# Reshaping a nanobody against an HxlR family regulator

The target is an HxlR family transcriptional regulator from Actinomycetes, possibly just one domain of it.

Target sequence: MLARLGERWATLLVASLADGPRHHGDLRREHPQLTQKMLTQTLRGLERDGFVDRCVETTVVPARVRYSLTGLGRQLLSLQRTVYDWAEAHVDAIRSARQDFDTRVLRGERPSVIELNRVHRG

Starting nanobody, numbered sequentially along the chain: QVQLQESGGGLVQPGGSLRLSCAASGSTLFIPEIGWYRQAPGKQRELVAAIILRDGIYYADSVKGRFTISRDNAKNTVYLQMNSLKPEDTAVYYCTARSLRSGVLYWGQGTQVTVSS

Co-folded model of the target and the binder:
């Protein structure tokens, strides 16, 4: 279940449902890189985990499938947004840390773990 | 809000190469999808290549083996290396980024690529 937070498509599809219910075709058009099979599998996984409700609209022909976030799904969306907002607020610090790390790698300072194990010498 | 600025377009002969660059500003560190669309005159926009959630890479069938997408996170820049260019690759190329917060796709202004003799 929590592995779905790291899944490539689950995060995007939860965000796509933020503003209300969407039909399967709408999600397909918004995410052309997703095959129909992958879209269906991801949405079924979200439904199985209780994040998404699936509704078949049989009052139209052909029948249409509509998806919406559950109450739990909206909590998941809120968590995703909190992490995103935190990361956005700390962009400069994260960017600086990456640059410092990349500089150390270029200078051949990569085995810092080994250096920590040798701290006792000195 | 993410702002996207493309560069590197131009005129090239068939079989030639170009490298497009997209400089991203704003909240770019955790963009779940960033990539390139193109639109030829009179045609719909089509997704050409994308990087999804760090390691996922998508290519349209029409460009596989010829185009390579890559990312330099230190510079917040995405590249599209286009090799073996054909006249049918002629289009305006748009850098795109999808917000995790809203699921909305942001678009750059576009850069013209023209492949002709």
């Amino acid at each position: 279940m929590l592995a779905r937070l790291g899944e490539r498509w689950a995060t995007l599809l939860v965000a796509s449902l933020a503003d209300g219910p969407r039909h399967h075709g709408d999600l397909r058009r918004e995410h052309p890189q997703l095959t129909q099979k992958m879209l269906t599998q991801t949405l079924r996984g979200l439904e199985r985990d209780g994040f998404v409700d699936r509704c078949v609209e049989t009052t139209v022909v052909p029948a249409r499938v509509r998806y919406s976030l559950t109450g739990l799904g909206r909590q998941l969306l809120s968590l995703q947004r909190t992490v995103y907002d935190w990361a956005e607020a700390h962009v400069d610090a994260i960017r600086s840390a990456r640059q410092d790390f990349d500089t150390r790698v270029l200078r051949g300072e990569r085995p810092s773990v080994i250096e920590l194990n040798r701290v006792h010498r000195g | 809000q993410v702002q996207l600025q493309e560069s590197g377009g131009g005129l090239v002969q068939p079989g030639g190469s170009l490298r497009l660059s997209c400089a991203a500003s704003g909240s770019t560190l955790f963009i779940p999808e960033i990539g390139w669309y193109r639109q030829a005159p009179g045609k719909q926009r089509e997704l050409v290549a994308a990087i999804i959630l760090r390691d996922g890479i998508y290519y349209a069938d029409s460009v596989k083996g010829r185009f390579t997408i890559s990312r330099d996170n230190a510079k917040n820049t995405v590249y599209l290396q286009m090799n073996s260019l054909k006249p049918e690759d002629t289009a305006v190329y748009y850098c795109t980024a999808r917000s995790l917060r809203s699921g909305v796709l942001y678009w750059g202004q576009g850069t013209q690529v023209t492949v002709s003799s």

All structures and binding outcomes here are computed predictions, and none has been measured.

## CDR3 and its neighbours

Round 1. What does I52→F/R98→Q/R101→H do to binding?

Result: It is predicted to weaken it, so the starting nanobody remains the working design.

Before the swaps, CDR2's I52 rests on target R8 and W9, while CDR3's R98 touches target L12 and H31 and hydrogen-bonds to the backbone of target E30. Binder R101 forms a salt bridge with target D85. The variant has no reliable pose, so the loss can't be traced to one swap.

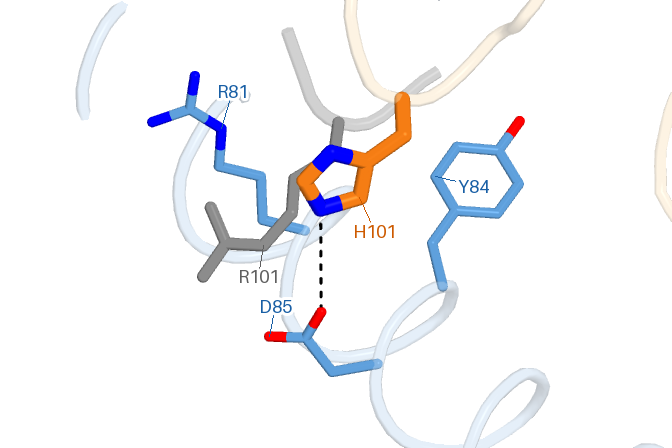
R101→H beside target R81, Y84 and D85, with the old side chain in gray, the new one in orange and target residues in blue. Dashes in these pictures mark polar contacts in a single prediction; some don't hold up in repeat predictions, and the text doesn't count them.

Round 2. What happens to binding if we go with G26→D/L100→M/R101→L?

Result: Predicted binding is roughly unchanged, and the swaps are dropped.

In CDR1, D26 finds no steady partner. In CDR3, M100 keeps target Y84 but loses T11. Binder L101 still holds target R81 through packing and a backbone hydrogen bond, but gives up Y84 and the salt bridge. It also removes a positive charge from beside R81, which may offset those losses.

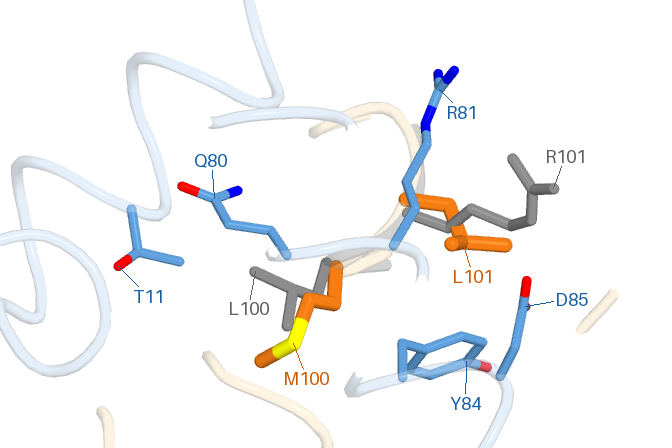
R101→L and L100→M near target T11, R81, Y84 and D85.

Round 3. Is the G26→Q/I52→V/R98→D/L100→M version a better binder than the working design?

Result: No, it is predicted to be poorer, and we set it aside.

Valine offers less surface to target R8 and W9, and aspartate puts a short, negative side chain where binder R98 reached toward the acidic target E30. Either could hurt, but no dependable pose emerges to tell us.

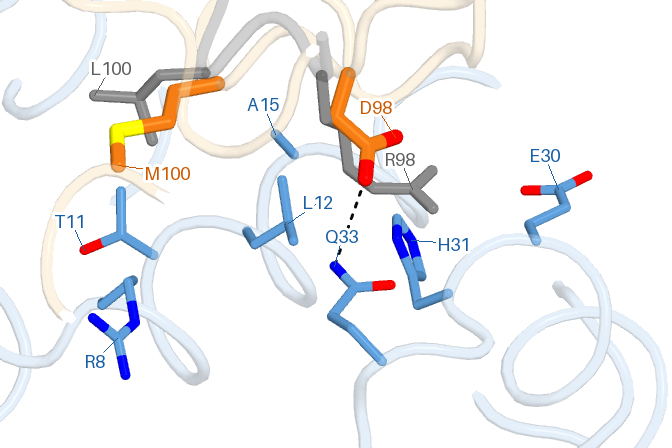
L100→M and R98→D with target T11, L12, E30 and H31.

Round 4. Does R101→Y represent an improvement in binding?

Result: Yes, a predicted improvement, and it becomes the working design.

Arginine paired with target D85 but sat close to the equally positive R81. Tyrosine keeps the backbone bond to R81, lies against R81 and Y84, and hydrogen-bonds to D85. It probably wins by shedding the repulsion while keeping the Y84 and D85 contacts that leucine lost. A few packing contacts shift elsewhere, with binder F30 gaining target V91 and binder L100 losing target T11.

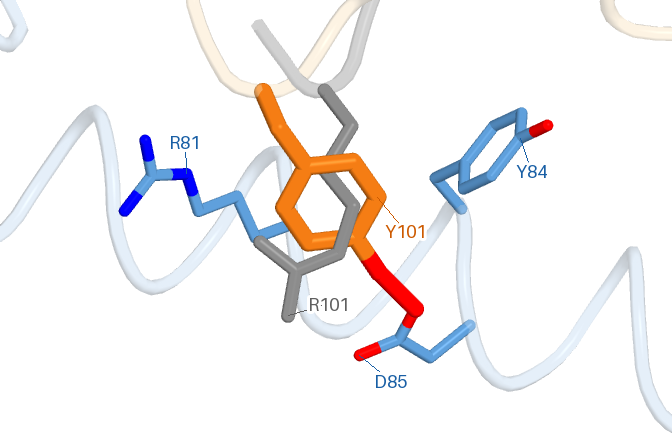
R101→Y among target R81, Y84 and D85.

Round 5. What does R98→V do to binding?

Result: It weakens predicted binding sharply, so the arginine stays.

Binder R98 bonds to the backbone of target E30 and leans on H31, in a target loop. Valine is short and has no side-chain hydrogen-bond donor. The variant lacks a trustworthy pose, but this lone swap suggests that the arginine is an anchor.

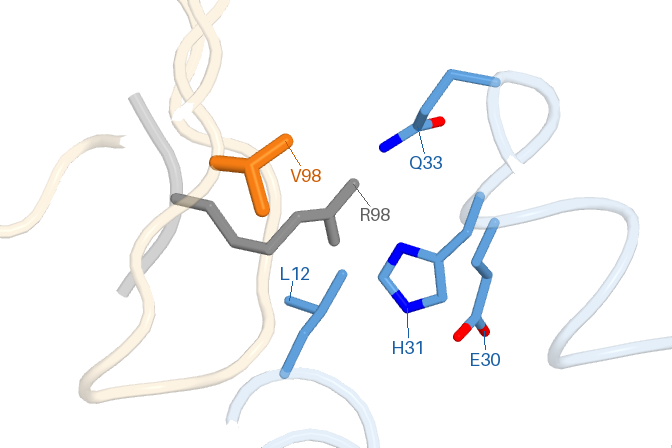
R98→V near target L12, E30, H31 and Q33.

## Contacts across the three loops

Round 6. What happens to binding with Y58→R/S99→M/L100→R?

Result: Modelled binding gets much weaker, and nothing is kept.

CDR2's Y58 had rested on target Q33, binder S99 had grazed target A15, and binder L100 had covered target Y84. Two new positive charges and a longer side chain at 99 may suit these spots poorly, though that is a guess without a settled pose.

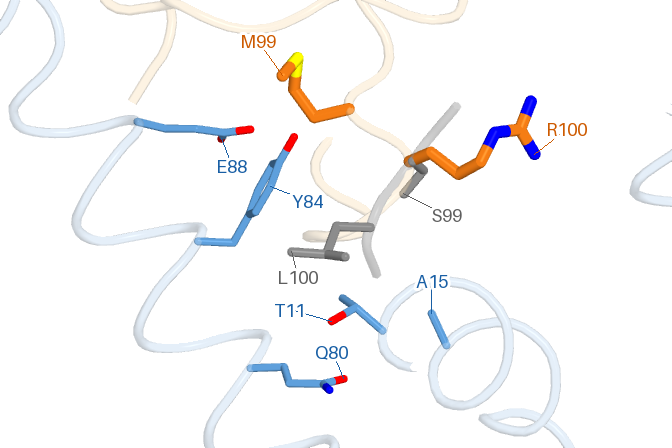
L100→R and S99→M near target T11, A15 and Y84.

Round 7. Does F30→L/E33→S/Y58→T make a better binder?

Result: No, the prediction is far poorer, and the working design stands.

All three side chains shrink. CDR1's F30 had covered target Y84, A87, V91 and I94, while binder E33 hydrogen-bonded to target Q33 and binder Y58 lay against it. Changing two partners of Q33 at once may be costly, but the model finds no convincing arrangement to inspect.

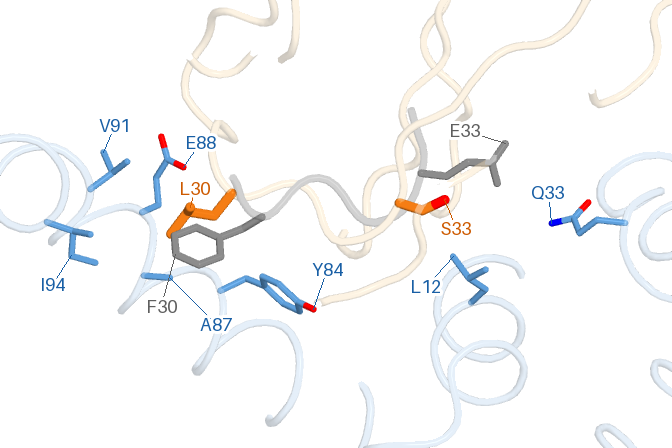
F30→L and E33→S with target Q33, Y84, A87, V91 and I94.

Round 8. Is T28→I/L53→F/L100→H an improvement?

Result: Yes, predicted binding improves, and all three swaps carry forward.

In CDR2, F53 keeps leucine's backbone bond to target R8, and its packing moves from R8 and T11 to R8, W9 and L12. A broad ring plausibly suits this helix surface. Binder H100 touches target Y84 as leucine did, and position 28 has no steady contact either way. F53 shows the clearest change, but it is not tested alone.

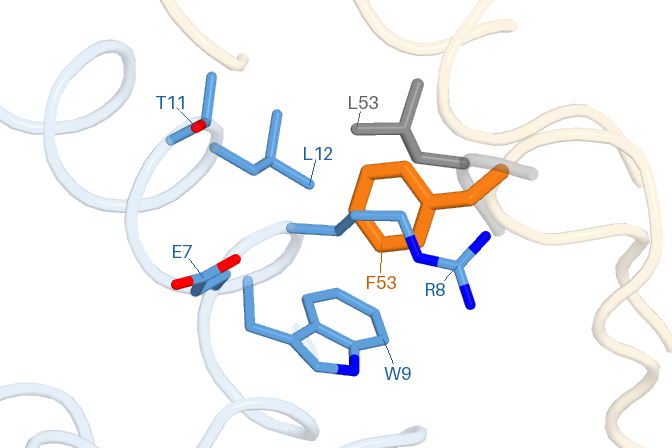
L53→F beside target R8, W9, T11 and L12.

Round 9. What does F30→I/H100→W/Y101→D/S102→V do to binding?

Result: It greatly weakens predicted binding, so the set is discarded.

Binder I30 holds target A87 but loses V91 and I94. Binder D101 keeps target R81 but loses Y84 and D85, and its negative charge may be unwelcome near D85. Binder W100 adds target T11 and L12, and binder V102 meets target A18, yet these extra contacts don't rescue the combination.

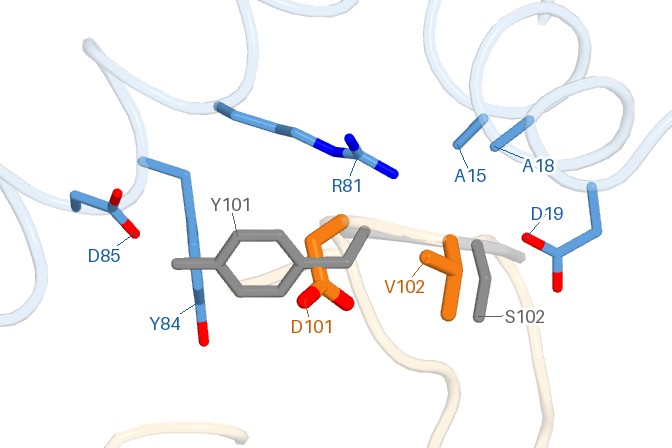
Y101→D and S102→V with target A18, D19, R81, Y84 and D85.

Round 10. What happens to binding if we choose L29→F/F30→S/G56→Y/S102→N?

Result: It improves in the prediction, giving a new working design.

Binder S30 trades greasy contacts with target A87, V91 and I94 for a hydrogen bond to E88, so phenylalanine is not essential here. Binder F29 keeps target V91 but loses target R98. In CDR2, Y56 lays a ring on target R8 and W9 where glycine had no steady contact. In CDR3, N102 gains a hydrogen bond to target D19. Several of these gains could contribute, and the round doesn't separate them.

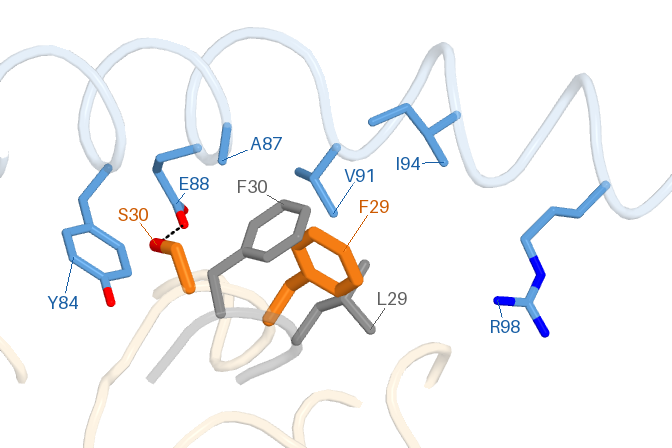
F30→S and L29→F along target A87, E88, V91 and I94.

## CDR3 and CDR2 side chains

Round 11. Is the H100→I version a better binder than the working design?

Result: No, the two are predicted to be on par, and H100 stays.

Binder H100 now touches target R81 and Y84, whereas isoleucine touches only Y84. Leucine and methionine also reached Y84, which suggests that several medium-sized side chains can do this job.

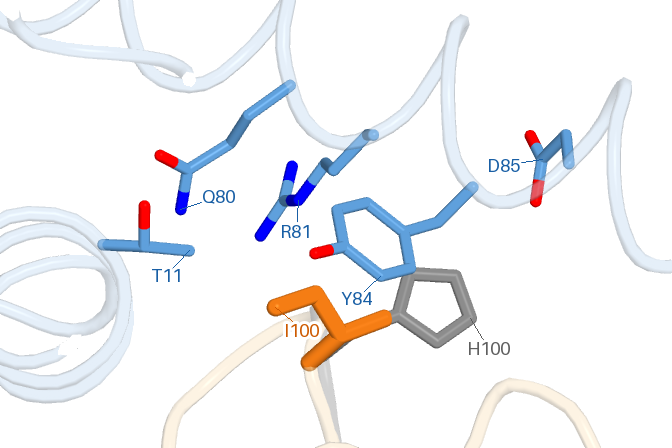
H100→I near target R81, Y84 and D85.

Round 12. Does R98→Y improve binding to the target?

Result: No, it is a large predicted regression, and is not adopted.

Tyrosine keeps target H31, adds L12 and hydrogen-bonds to S16. However, it loses the bond to the backbone of target E30, and binder P32 slips off L12. As with valine, the likely lesson is that this spot needs arginine's reach to E30 or its charge.

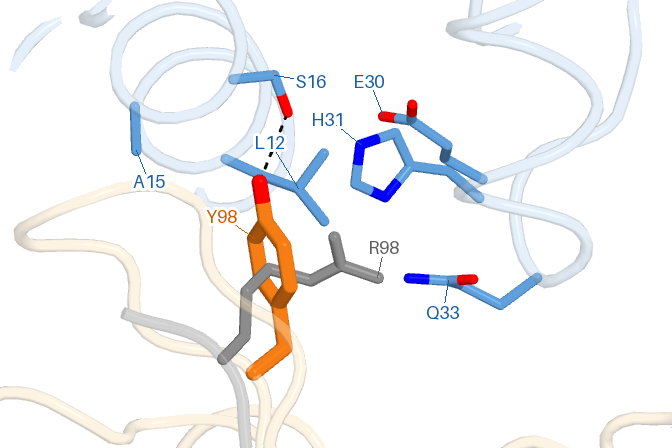
R98→Y with target L12, S16, E30 and H31.

Round 13. What does F53→G/R54→K/N102→E do to binding?

Result: It is expected to weaken it severely, so we keep the working design.

Glycine gives up all of binder F53's packing on target R8, T11 and L12. Binder E102 loses the hydrogen bond to target D19 and brings a like charge near it. Binder K54 avoids arginine's close approach to target R98 but gains no steady contact. The missing ring and the missing bond are both plausible causes.

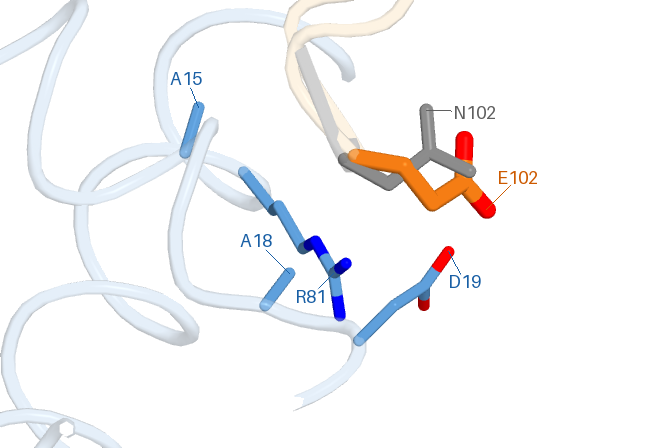
N102→E near target A15, A18, D19 and R81.

Round 14. What happens to binding with R98→I?

Result: Predicted binding gets much weaker, and binder R98 is retained.

Isoleucine touches target L12 but loses both E30 and H31. Like valine, it cannot donate a side-chain hydrogen bond, and hydrophobic contact seems a poor substitute here.

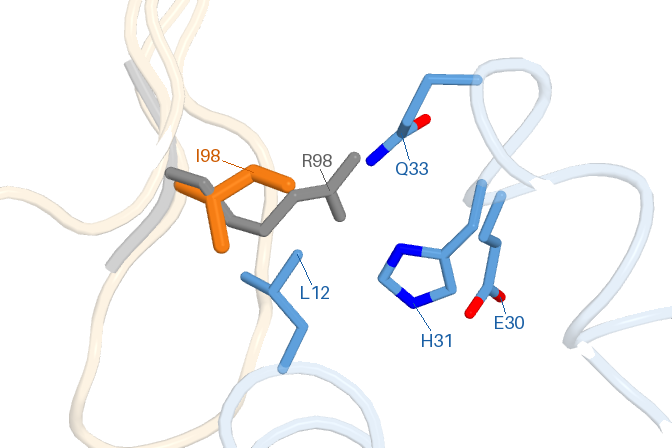
R98→I beside target L12, E30, H31 and Q33.

Round 15. Does Y58→F give a better binder?

Result: No, the model puts them level, so Y58 remains.

Both rings rest on target Q33. The swap removes only the hydroxyl, which apparently contributes little.

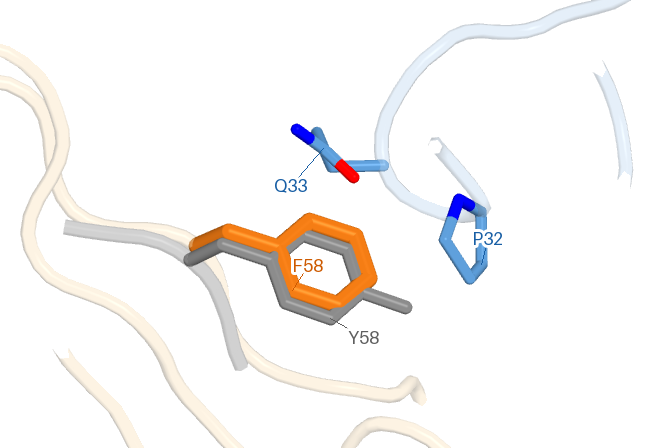
Y58→F next to target P32 and Q33.

## CDR1 and the surrounding contacts

Round 16. Does P32→M represent an improvement?

Result: No, predicted binding is neither better nor worse, and the proline stays.

Binder P32 in CDR1 touches target L12, and the longer methionine adds T11 and A15. Meanwhile binder S30 loses target E88, which bonds to binder H100 instead. With a few other small shifts, the gains and losses appear to cancel.

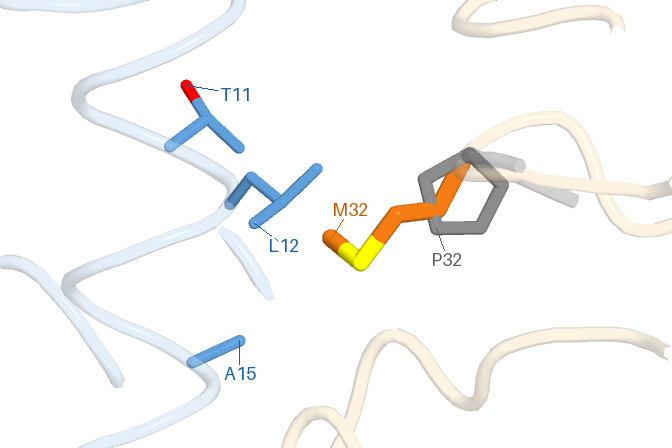
P32→M against target T11, L12 and A15.

Round 17. What does S27→G/R98→K/G103→N do to binding?

Result: It weakens modelled binding, and the swaps are left out.

Binder K98 preserves the bond to the backbone of target E30 and hydrogen-bonds to H31. Binder N103 adds bonds to target S16 and the L12 backbone. On the other side, binder G27 loses serine's bond to target E88, and framework residue L47 loses target Q33. Those losses may outweigh the gains, so lysine can't be judged on its own.

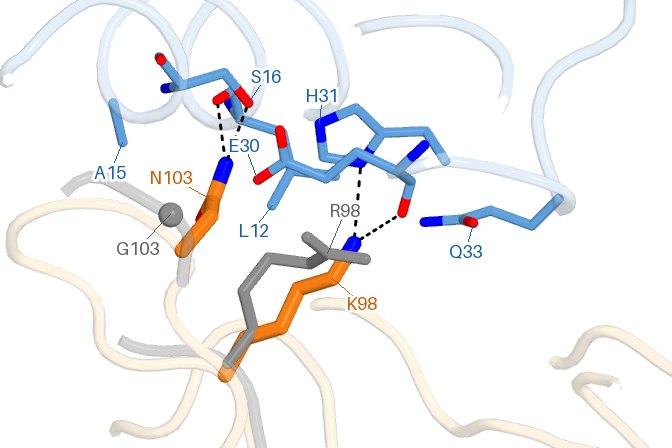
R98→K and G103→N with target L12, S16, E30 and H31.

Round 18. What happens to binding if we go with F29→S?

Result: Very little changes in the prediction, and F29 is kept.

Binder F29 rests on target V91, which serine only brushes. This contact seems to matter little, making F29 an unlikely source of the gain in round 10.

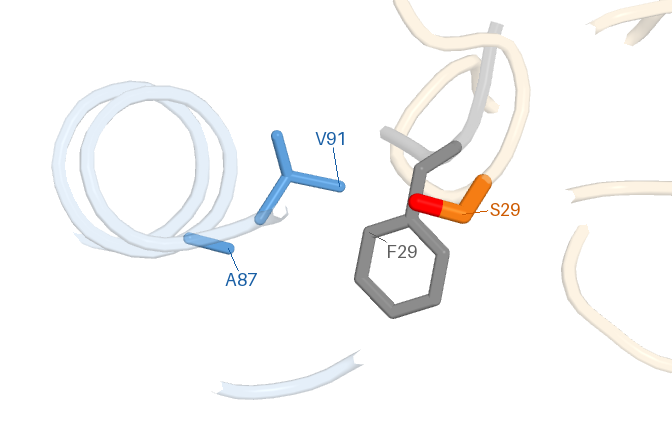
F29→S near target A87 and V91.

Round 19. Is the I52→N/D55→Y/Y58→M/Y101→Q version a better binder?

Result: No, it is predicted to be far poorer, and is not carried forward.

Binder N52 keeps target R8 but loses W9 and Q33, and neighbouring F53 comes off R8 and T11. Binder Y55 finds no steady partner, while M58 touches target W9 and Q33. Binder Q101 hydrogen-bonds to target R81 and D85 but no longer packs against D85. Disturbed CDR2 packing is a reasonable suspect, though the missing ring at 101 could matter too.

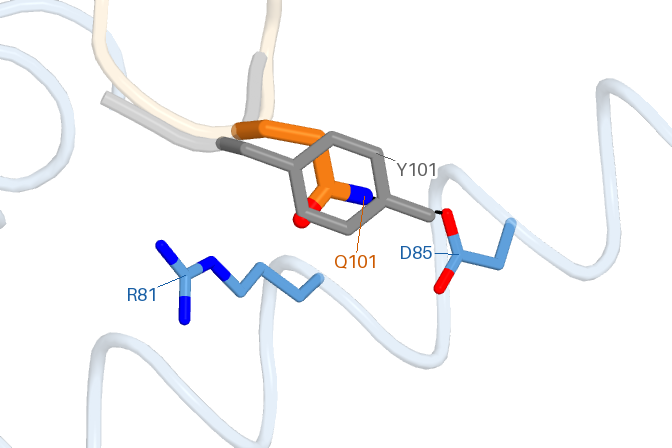
Y101→Q beside target R81 and D85.

## The full interface

The best design overall comes from round 10 and carries T28→I/L29→F/F30→S/L53→F/G56→Y/L100→H/R101→Y/S102→N. It is predicted to bind far better than the starting nanobody, with moderate confidence in the modelled interface.

Final sequence: QVQLQESGGGLVQPGGSLRLSCAASGSIFSIPEIGWYRQAPGKQRELVAAIIFRDYIYYADSVKGRFTISRDNAKNTVYLQMNSLKPEDTAVYYCTARSHYNGVLYWGQGTQVTVSS

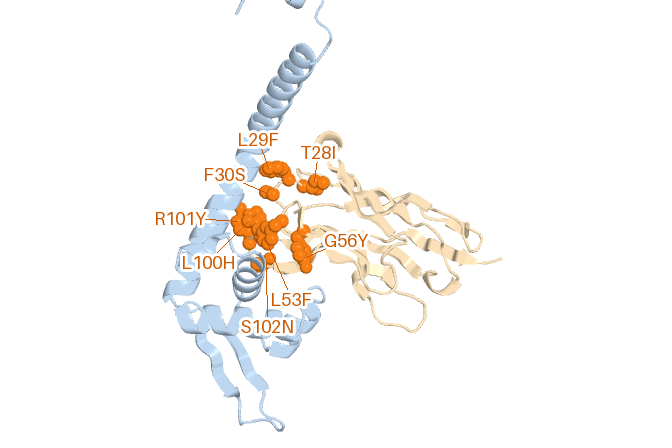
The whole final complex, with the target in pale blue, the binder in pale orange and side chains that differ from the start as orange spheres.

## What this target wants from a binder

The predictions most clearly favor two CDR3 residues. Arginine at binder position 98 reaches the backbone of target E30 and rests on H31. Tyrosine at 101 lies against target R81 and bonds to D85 without adding a like charge.

With less certainty, since these swaps came in groups, they favor hydrophobic and aromatic CDR2 side chains (I52, F53 and Y56) over the target helix from R8 to L12. They also favor neutral hydrogen-bond donors facing the target's acids, with binder S27 and S30 at E88 and binder N102 at D19. Target Q33 is met by binder E33, L47 and a ring at 58, either tyrosine or phenylalanine. Binder positions 29, 32 and 100 allow some variety.

Above all, the predictions argue against valine, isoleucine or tyrosine at binder 98. More tentatively, they discourage stripping away CDR2 packing or placing acidic side chains near target D19, E30 or D85. Extra contacts alone are a poor guide, because several variants add them and still lose predicted affinity.